# Substitutions in a nanobody designed against a DNA methyltransferase

Target, a DNA methyltransferase: MNDIRTDFTKNVIALIQSVPRGKVATYGLIARLAGNPRASRQVGWLLHSSTDKYDLPWQRIIKSDGRLSFPSYSSHFMRQKNKLEEEGVSIINGRVDLKIFLWGNDDDL

Starting nanobody, numbered sequentially along the chain: DVQLVESGGGLVQAGGSLRLSCAASGFISGNSVLYWGRQAPGKGREWVSGILGSVGVKAYASSVKGRFTISRDNAKNTLYLQMNNLKPEDTALYYCARWTYFSDTPEEYEYWGQGTQVTVSS

This is the structural model for those sequences.
């Protein structure tokens, strides 16, 4: 039986899996590319509910202003930070420089 | 400001092909998401396909996958939708849209074209 949420959900999962090591995407970028520009929260929920099932690179999905996904005092923040730093992504004051690390920038002039 | 102007629509028989164009009048950064949507008479808007700027990552609605191809020509600042094996249910006003993110000002912008009509006769 086909999943009736399927186009958006399938696209989100596939797109998150496609974010390269050493790059990041925002929840909004994933939502728009997957076909629903208003659905950034749904991207977050899908990431939460689907990471273990699909082994998603959850650390690569961050907030639109470059902040990591969790409060800086939390253990989840430190895990995300450490994983990103192991990939070569610099985090300064809890933020990633999107001019450098946002997925899609490698080919911009 | 960015202006988006669609063209290439028309009347076509089922099974036929059309190529839609969306010309942009401003700079489109590589981290912009460009997409095609459509609206059939009496129906809501339906997302058709999207492309992430310069890296060319593409996504499609299941109703068009395998028949439609999104592409971008950076030199012409133009987004395309190649539509093959057209069906009467593809009849709609097709519009292109752009979403971008400005890293220095975290505001999100969405820009729309006015659309081009595609009519597929049986």
């Amino acid at each position: 039986m086909n999943d009736i949420r399927t186009d958006f959900t399938k696209n989100v999962i596939a797109l998150i899996q496609s974010v390269p090591r050493g790059k990041v995407a925002t929840y909004g970028l994933i939502a728009r590319l997957a076909g629903n520009p208003r659905a950034s929260r749904q991207v977050g929920w899908l990431l939460h509910s689907s990471t273990d099932k699909y082994d998603l690179p959850w650390q690569r999905i961050i907030k639109s202003d470059g902040r990591l996904s969790f409060p800086s005092y939390s253990s989840h923040f430190m895990r995300q930070k450490n994983k990103l730093e192991e990939e070569g992504v610099s985090i300064i004051n809890g933020r990633v420089d999107l001019k450098i690390f946002l997925w899609g920038n490698d080919d911009d002039l | 400001d960015v202006q988006l102007v669609e063209s290439g629509g028309g009347l076509v028989q089922a099974g036929g092909s059309l190529r839609l164009s969306c010309a942009a009048s401003g700079f489109i950064s590589g981290n912009s998401v460009l997409y095609w949507g459509r609206q059939a008479p009496g129906k809501g808007r339906e997302w058709v396909s999207g492309i992430l700027g310069s890296v060319g990552v593409k996504a499609y609605a299941s109703s068009v996958k395998g028949r439609f191809t999104i592409s971008r020509d950076n030199a012409k600042n133009t987004l395309y939708l190649q539509m093959n094996n057209l069906k009467p249910e593809d009849t709609a006003l097709y519009y292109c849209a752009r979403w971008t993110y400005f890293s220095d000002t975290p505001e999100e912008y969405e820009y729309w074209g006015q659309g081009t009509q595609v009519t597929v006769s049986s």

All structures and effects on binding were computed rather than measured, and may be mistaken.

## L52I+V57D+S103T

The first candidate combined L52I+V57D in CDR2 with S103T in CDR3 and ranked worse than the starting design, which remained the baseline. Neither could be placed reliably on the target, so contacts offered no explanation.

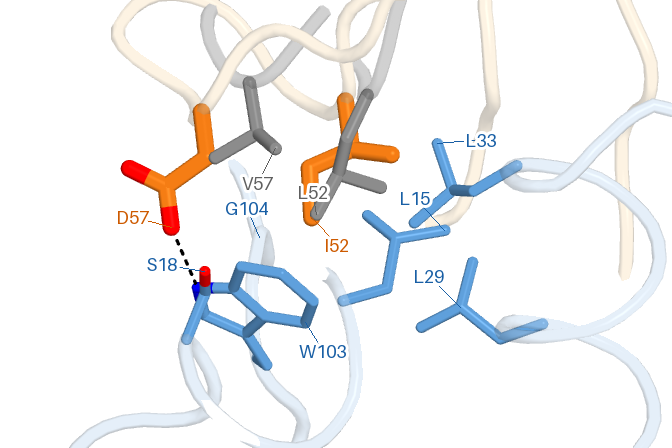
L52I+V57D, with old side chains in gray, new ones in orange and target residues, including Leu29, Leu33 and Trp103, in blue. Only one of the repeated predictions is pictured each time, with dashes for its possible hydrogen bonds; the description keeps to bonds found in a majority of the models.

## N31T

With N31T in CDR1, the design ranked far better and became the baseline. It now had a well-defined binding mode, in which Thr31 lay against target Leu102 and Gly104 and hydrogen-bonded to the target backbone at Trp103, Gly104 and Asn105. A compact, β-branched side chain probably fitted this loop better than asparagine did.

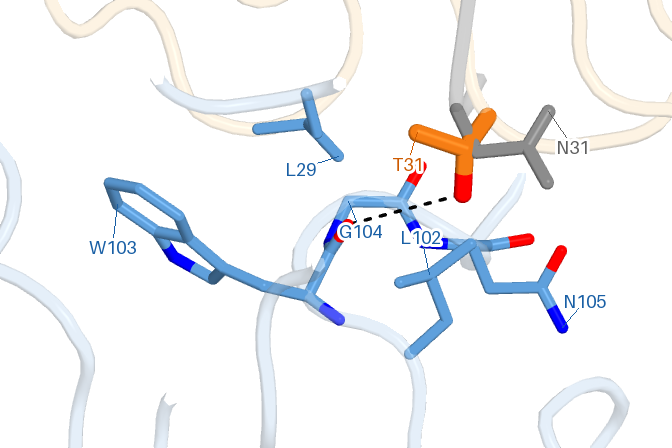
N31T with target Leu29 and the loop from Leu102 to Asn105.

## S54N

The CDR2 substitution S54N left the ranking essentially unchanged and was not kept. Whereas Ser54 had only grazed target Asp106, the longer Asn54 hydrogen-bonded to it and reached target Leu109. The new bond may merely have replaced one to water.

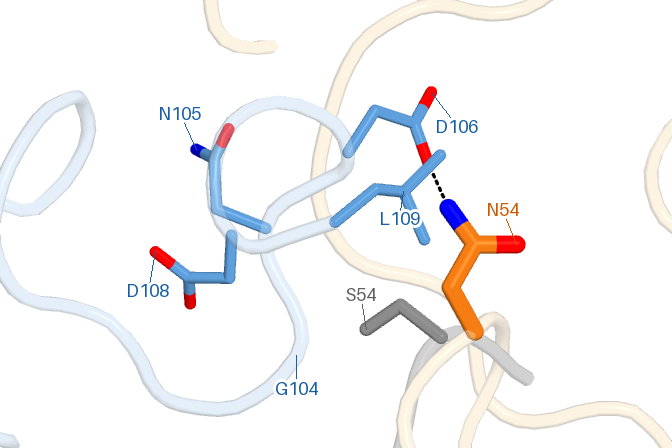
S54N with target residues including Asp106 and Leu109.

## T31V

T31V ranked about level with the baseline, which retained threonine. Valine, similar in shape but lacking the hydroxyl, lost the backbone hydrogen bonds while resting against target Leu102, Gly104 and Asn105. Binder Ser54 also gained contact with target Asp107. Shape therefore seemed to matter more than hydrogen bonding at position 31.

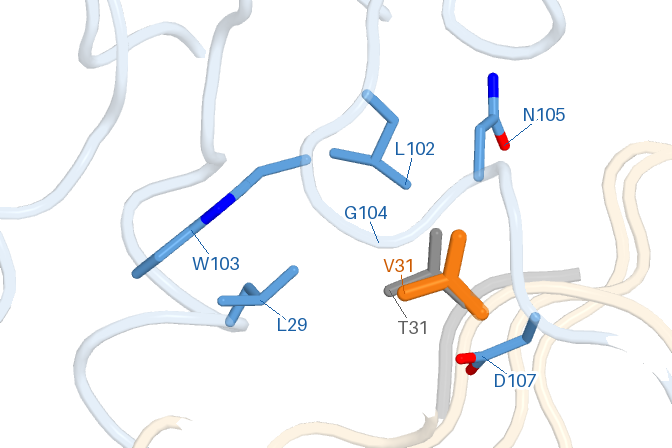
T31V with target residues including Leu102, Gly104 and Asn105.

## K58T+F102D

Pairing K58T in CDR2 with F102D in CDR3 gave a candidate that ranked better, and both substitutions were carried forward. Lys58 had made no lasting contact, and Thr58 only brushed target Leu15; binder position 102 engaged the target in neither form. These contacts did not explain the gain, and neither substitution could be credited alone.

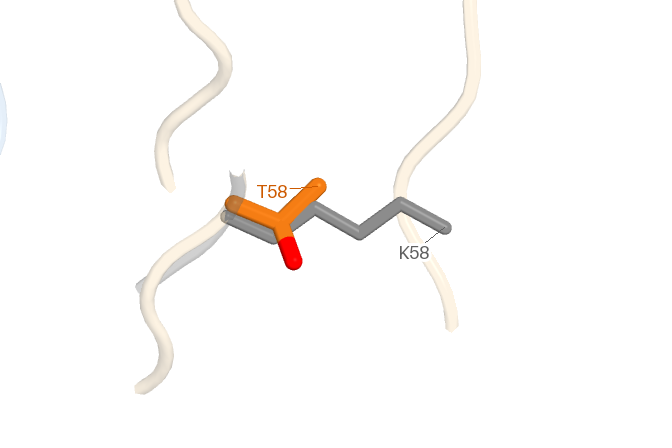
K58T, with no target residue near enough to be drawn.

## V33K+E108Y

V33K+E108Y, in CDR1 and CDR3, ranked far worse and was discarded. In the baseline, binder Val33 sat against Arg32 and Leu33 of a target helix, and binder Glu108 formed a salt bridge with that arginine. The candidate had no dependable placement. Adding a positive charge beside the arginine while removing its acidic partner was a plausible cause.

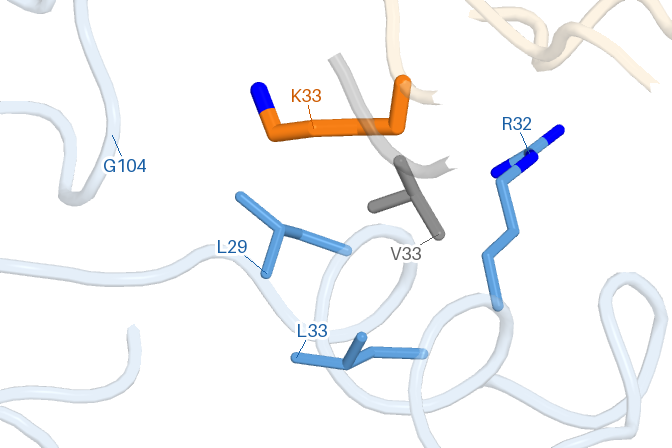
V33K superimposed on the baseline pose, with target Leu29, Arg32, Leu33 and Gly104.

## L52S+S103W+D104Y

The candidate carrying L52S in CDR2 and S103W+D104Y in CDR3 also ranked far worse. Binder Leu52 had bridged target Leu29, Leu33, Trp103 and Gly104, while binder Ser103 and, marginally, Asp104 had touched target Lys99. No clear binding mode remained. Small, polar serine may have left the hydrophobic patch uncovered, although the new aromatic rings could also have interfered.

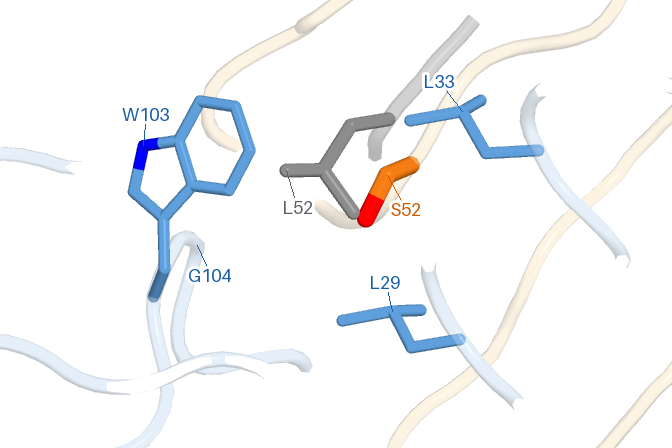
L52S with target Leu29, Leu33, Trp103 and Gly104.

## I28F+G50E+W99Y

I28F+G50E+W99Y, one substitution in each CDR, ranked far worse, and the complex could no longer be modelled with confidence. Binder Ile28 had made no persistent contact, Gly50 had skimmed target Leu33, and Trp99 had covered target Leu29 and Arg32. A carboxylate near leucine or a smaller ring against the helix might each have been costly.

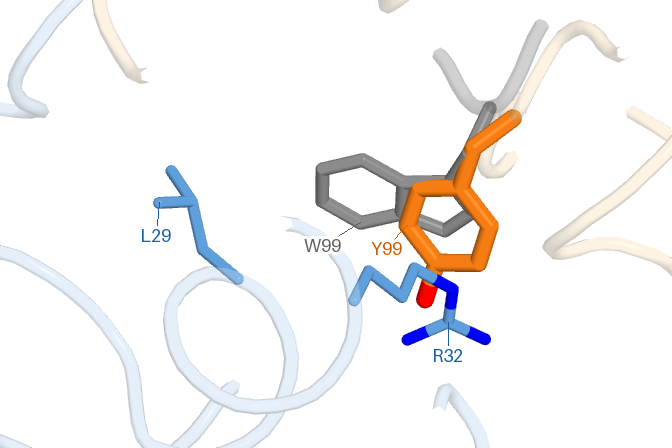
W99Y superimposed on the baseline pose, with target Leu29 and Arg32.

## G50Y+T58E+Y101M

Combining G50Y+T58E in CDR2 with Y101M in CDR3 produced a far worse ranking and an uncertain placement. Binder Gly50 and Thr58 had lightly touched target Leu33 and Leu15, respectively, and Tyr101 had lain against target Leu98 and Leu102. Crowding at position 50 and loss of the ring at 101 were both possible causes.

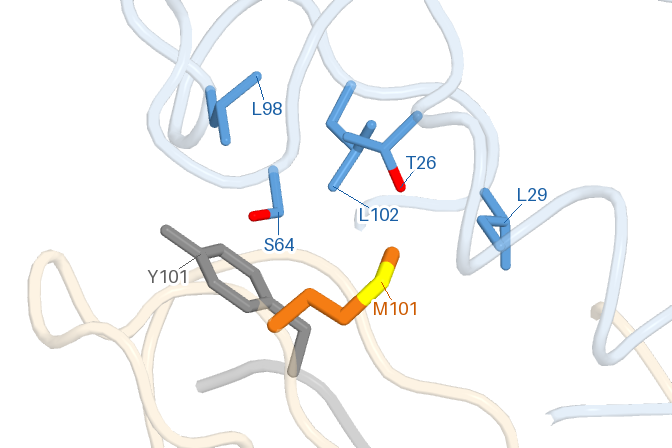
Y101M with target residues including Ser64, Leu98 and Leu102.

## Y101Q

On its own, Y101Q ranked far worse. Gln101 hydrogen-bonded to target Arg32 instead of covering target Leu98 and Leu102, and the nanobody shifted. Binder Trp99 lost target Leu29, binder Ser103 lost target Lys99, and binder Thr31 exchanged its hydrogen bond to target Asn105 for packing. A new bond from binder Ser54 to the target Gly104 backbone did not compensate. The aromatic ring thus appeared to anchor CDR3 on the leucines, as a flexible polar side chain could not.

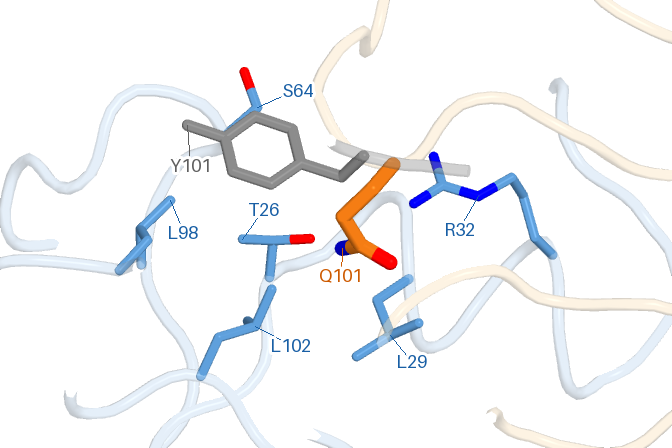
Y101Q with target residues including Arg32, Leu98 and Leu102.

## T31V+L52W+S103D

T31V+L52W+S103D, spanning all three CDRs, ranked far worse and was rejected. The original residues had contacted the target's Gly104 loop, the patch around Leu33, and Lys99, respectively, but the candidate had no reliable orientation. Since T31V alone had been tolerated, the likelier causes were an oversized tryptophan at position 52 or the aspartate at 103.

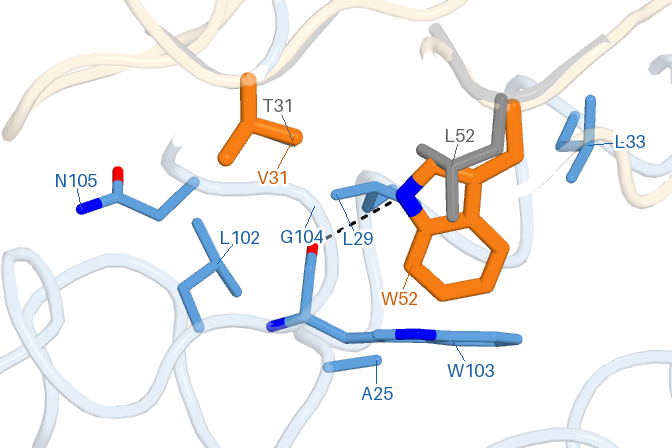
L52W+T31V with target residues including Leu29, Leu33, Trp103 and Gly104.

## G56N

G56N in CDR2 made no appreciable difference to the ranking and was not retained. Neither residue held a contact with the target, which probably explained the tolerance, although binder Ser54 gained a hydrogen bond to the target Gly104 backbone.

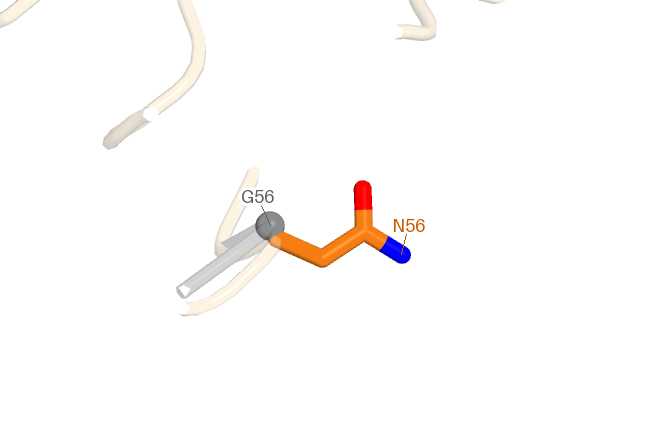
G56N, with no target residue within drawing distance.

## V33M+S103Y+E108D

With V33M in CDR1 and S103Y+E108D in CDR3, the candidate ranked far worse. Met33 still met target Arg32 and Leu33, Asp108 kept the salt bridge, and Tyr103 reached target Leu98 as well as Lys99. Binder Tyr101, however, lost target Leu102 while gaining a hydrogen bond to the target Ser64 backbone. Disturbance of that ring may have contributed, but the contacts explained so large a drop poorly.

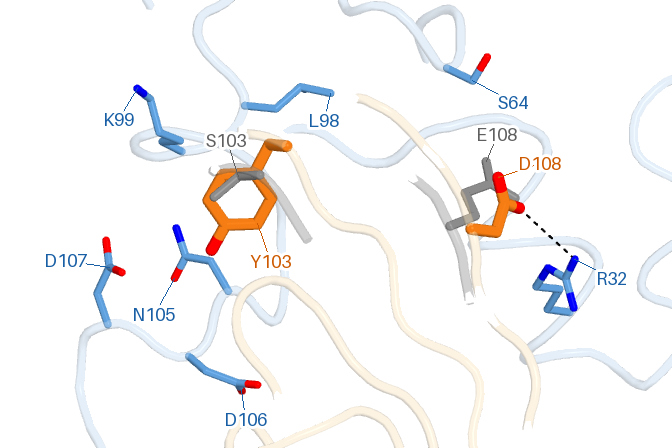
S103Y+E108D with target residues including Arg32, Leu98 and Lys99.

## W99K+Y101I

A far worse ranking followed the CDR3 pair W99K+Y101I. Unlike tryptophan, the binder's Lys99 missed target Leu29 and brought a positive charge against target Arg32. Ile101 lost target Leu98 and scarcely reached Leu102. Charge repulsion and reduced hydrophobic coverage probably both contributed.

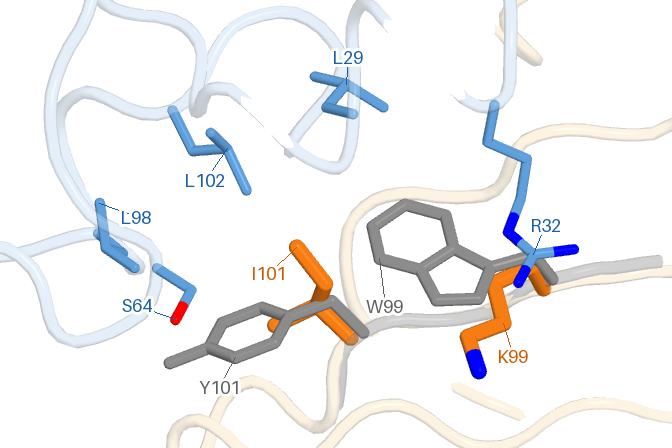
Y101I+W99K with target Leu29, Arg32, Ser64, Leu98 and Leu102.

## V57F

The single CDR2 substitution V57F ranked far worse. Phe57 kept valine's contact with target Trp103 and added target Ser18, while binder Tyr101 and Ser103 gained contacts with target Ser64 and Leu98, respectively. However, the backbone of framework Tyr60 lost its hydrogen bond to target Asn11. The bulky ring may have wedged this edge of the nanobody away from the target.

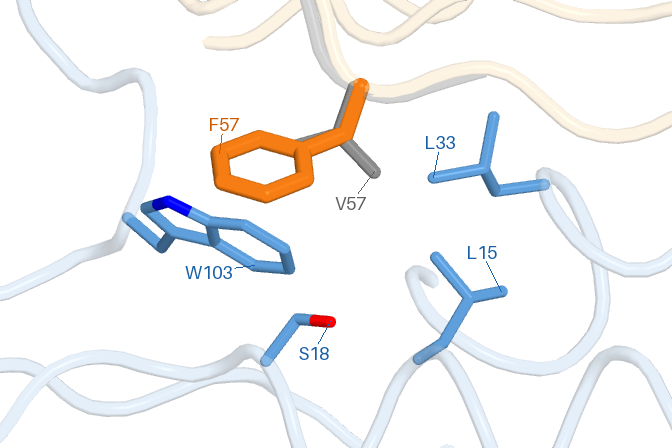
V57F with target Leu15, Ser18, Leu33 and Trp103.

## I51Q+W99F+Y101F

I51Q in CDR2 together with W99F+Y101F in CDR3 ranked far worse, again leaving the baseline in place. Gln51, like isoleucine, only grazed target Leu33, and Phe101 still covered target Leu98 and Leu102. Phe99 kept target Arg32 but lost Leu29, and the bond from binder Tyr60 to target Asn11 disappeared. Tryptophan's larger ring may have been needed, though its effect was not isolated.

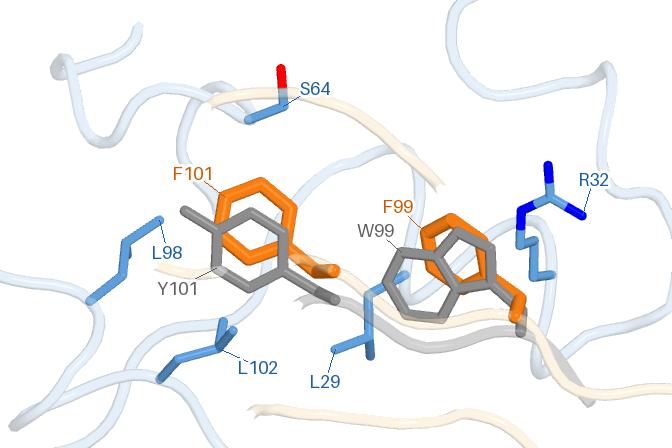
Y101F+W99F with target Leu29, Arg32, Ser64, Leu98 and Leu102.

## T31V+S103P+P106G

T31V in CDR1 with S103P+P106G in CDR3 ranked better and became the baseline. Val31 gave up threonine's hydrogen bonds but extended its packing to target Leu29 and Asn105. Pro103 reached target Leu98 in addition to Lys99, while binder position 106 stayed out of steady contact. Binder Tyr101 also bonded to the target Ser64 backbone, and binder Asp104 settled against target Lys99. Because T31V alone had been neutral in an earlier baseline, relocating the proline may have helped by reshaping CDR3, but the contributions were not separated.

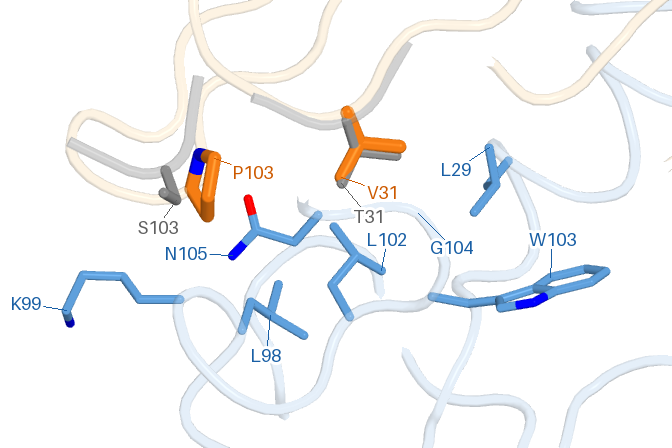
T31V+S103P with target residues including Leu29, Leu98, Lys99 and Asn105.

## The resulting design and the target's preferences

The best design overall carried N31V+K58T+F102D+S103P+P106G, ranked far better than the start and had a confidently predicted interface.

Its sequence was: DVQLVESGGGLVQAGGSLRLSCAASGFISGVSVLYWGRQAPGKGREWVSGILGSVGVTAYASSVKGRFTISRDNAKNTLYLQMNNLKPEDTALYYCARWTYDPDTGEEYEYWGQGTQVTVSS

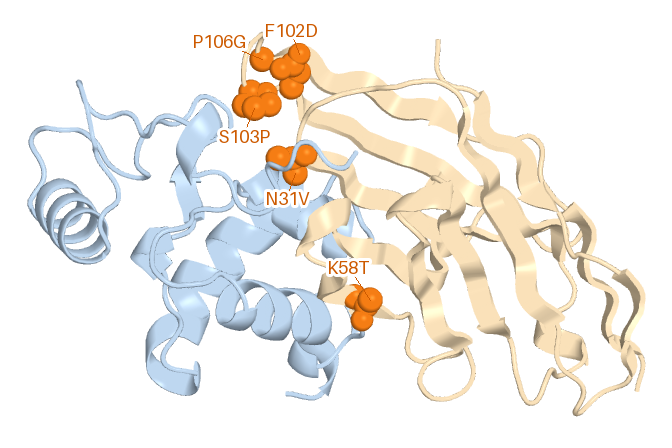
The final complex, with the target in pale blue, the binder in pale orange and side chains that differ from the start as orange spheres.

The predictions favored closely fitting hydrophobic side chains over the target's Leu29, Leu33, Leu98, Leu102 and Trp103. Single substitutions gave the clearest support for a small β-branched residue at binder position 31, valine rather than a bulky ring at 57, and tyrosine at 101. Binder Val33, Leu52 and Trp99 also carried the modelled interface, and Pro103 suited the surface at target Leu98 and Lys99, although these positions were varied only in combinations.

Around this core, the favored models kept an acidic partner for target Arg32, supplied by binder Glu108 in an earlier baseline and by Glu110 in the final design. The framework also took part, with Trp47 against target Ala34 and Gly35, and Tyr60 and Ser62 hydrogen-bonded to target Asn11 and Asp7, respectively.

The predictions disfavored losing the ring at binder position 101 and enlarging residue 57. With less certainty, they also disfavored lysine near target Arg32, large replacements for binder Gly50 and marked size changes at binder Leu52. Asparagine at binder position 54 or 56 brought no benefit, and additional contacts did not by themselves improve predicted binding.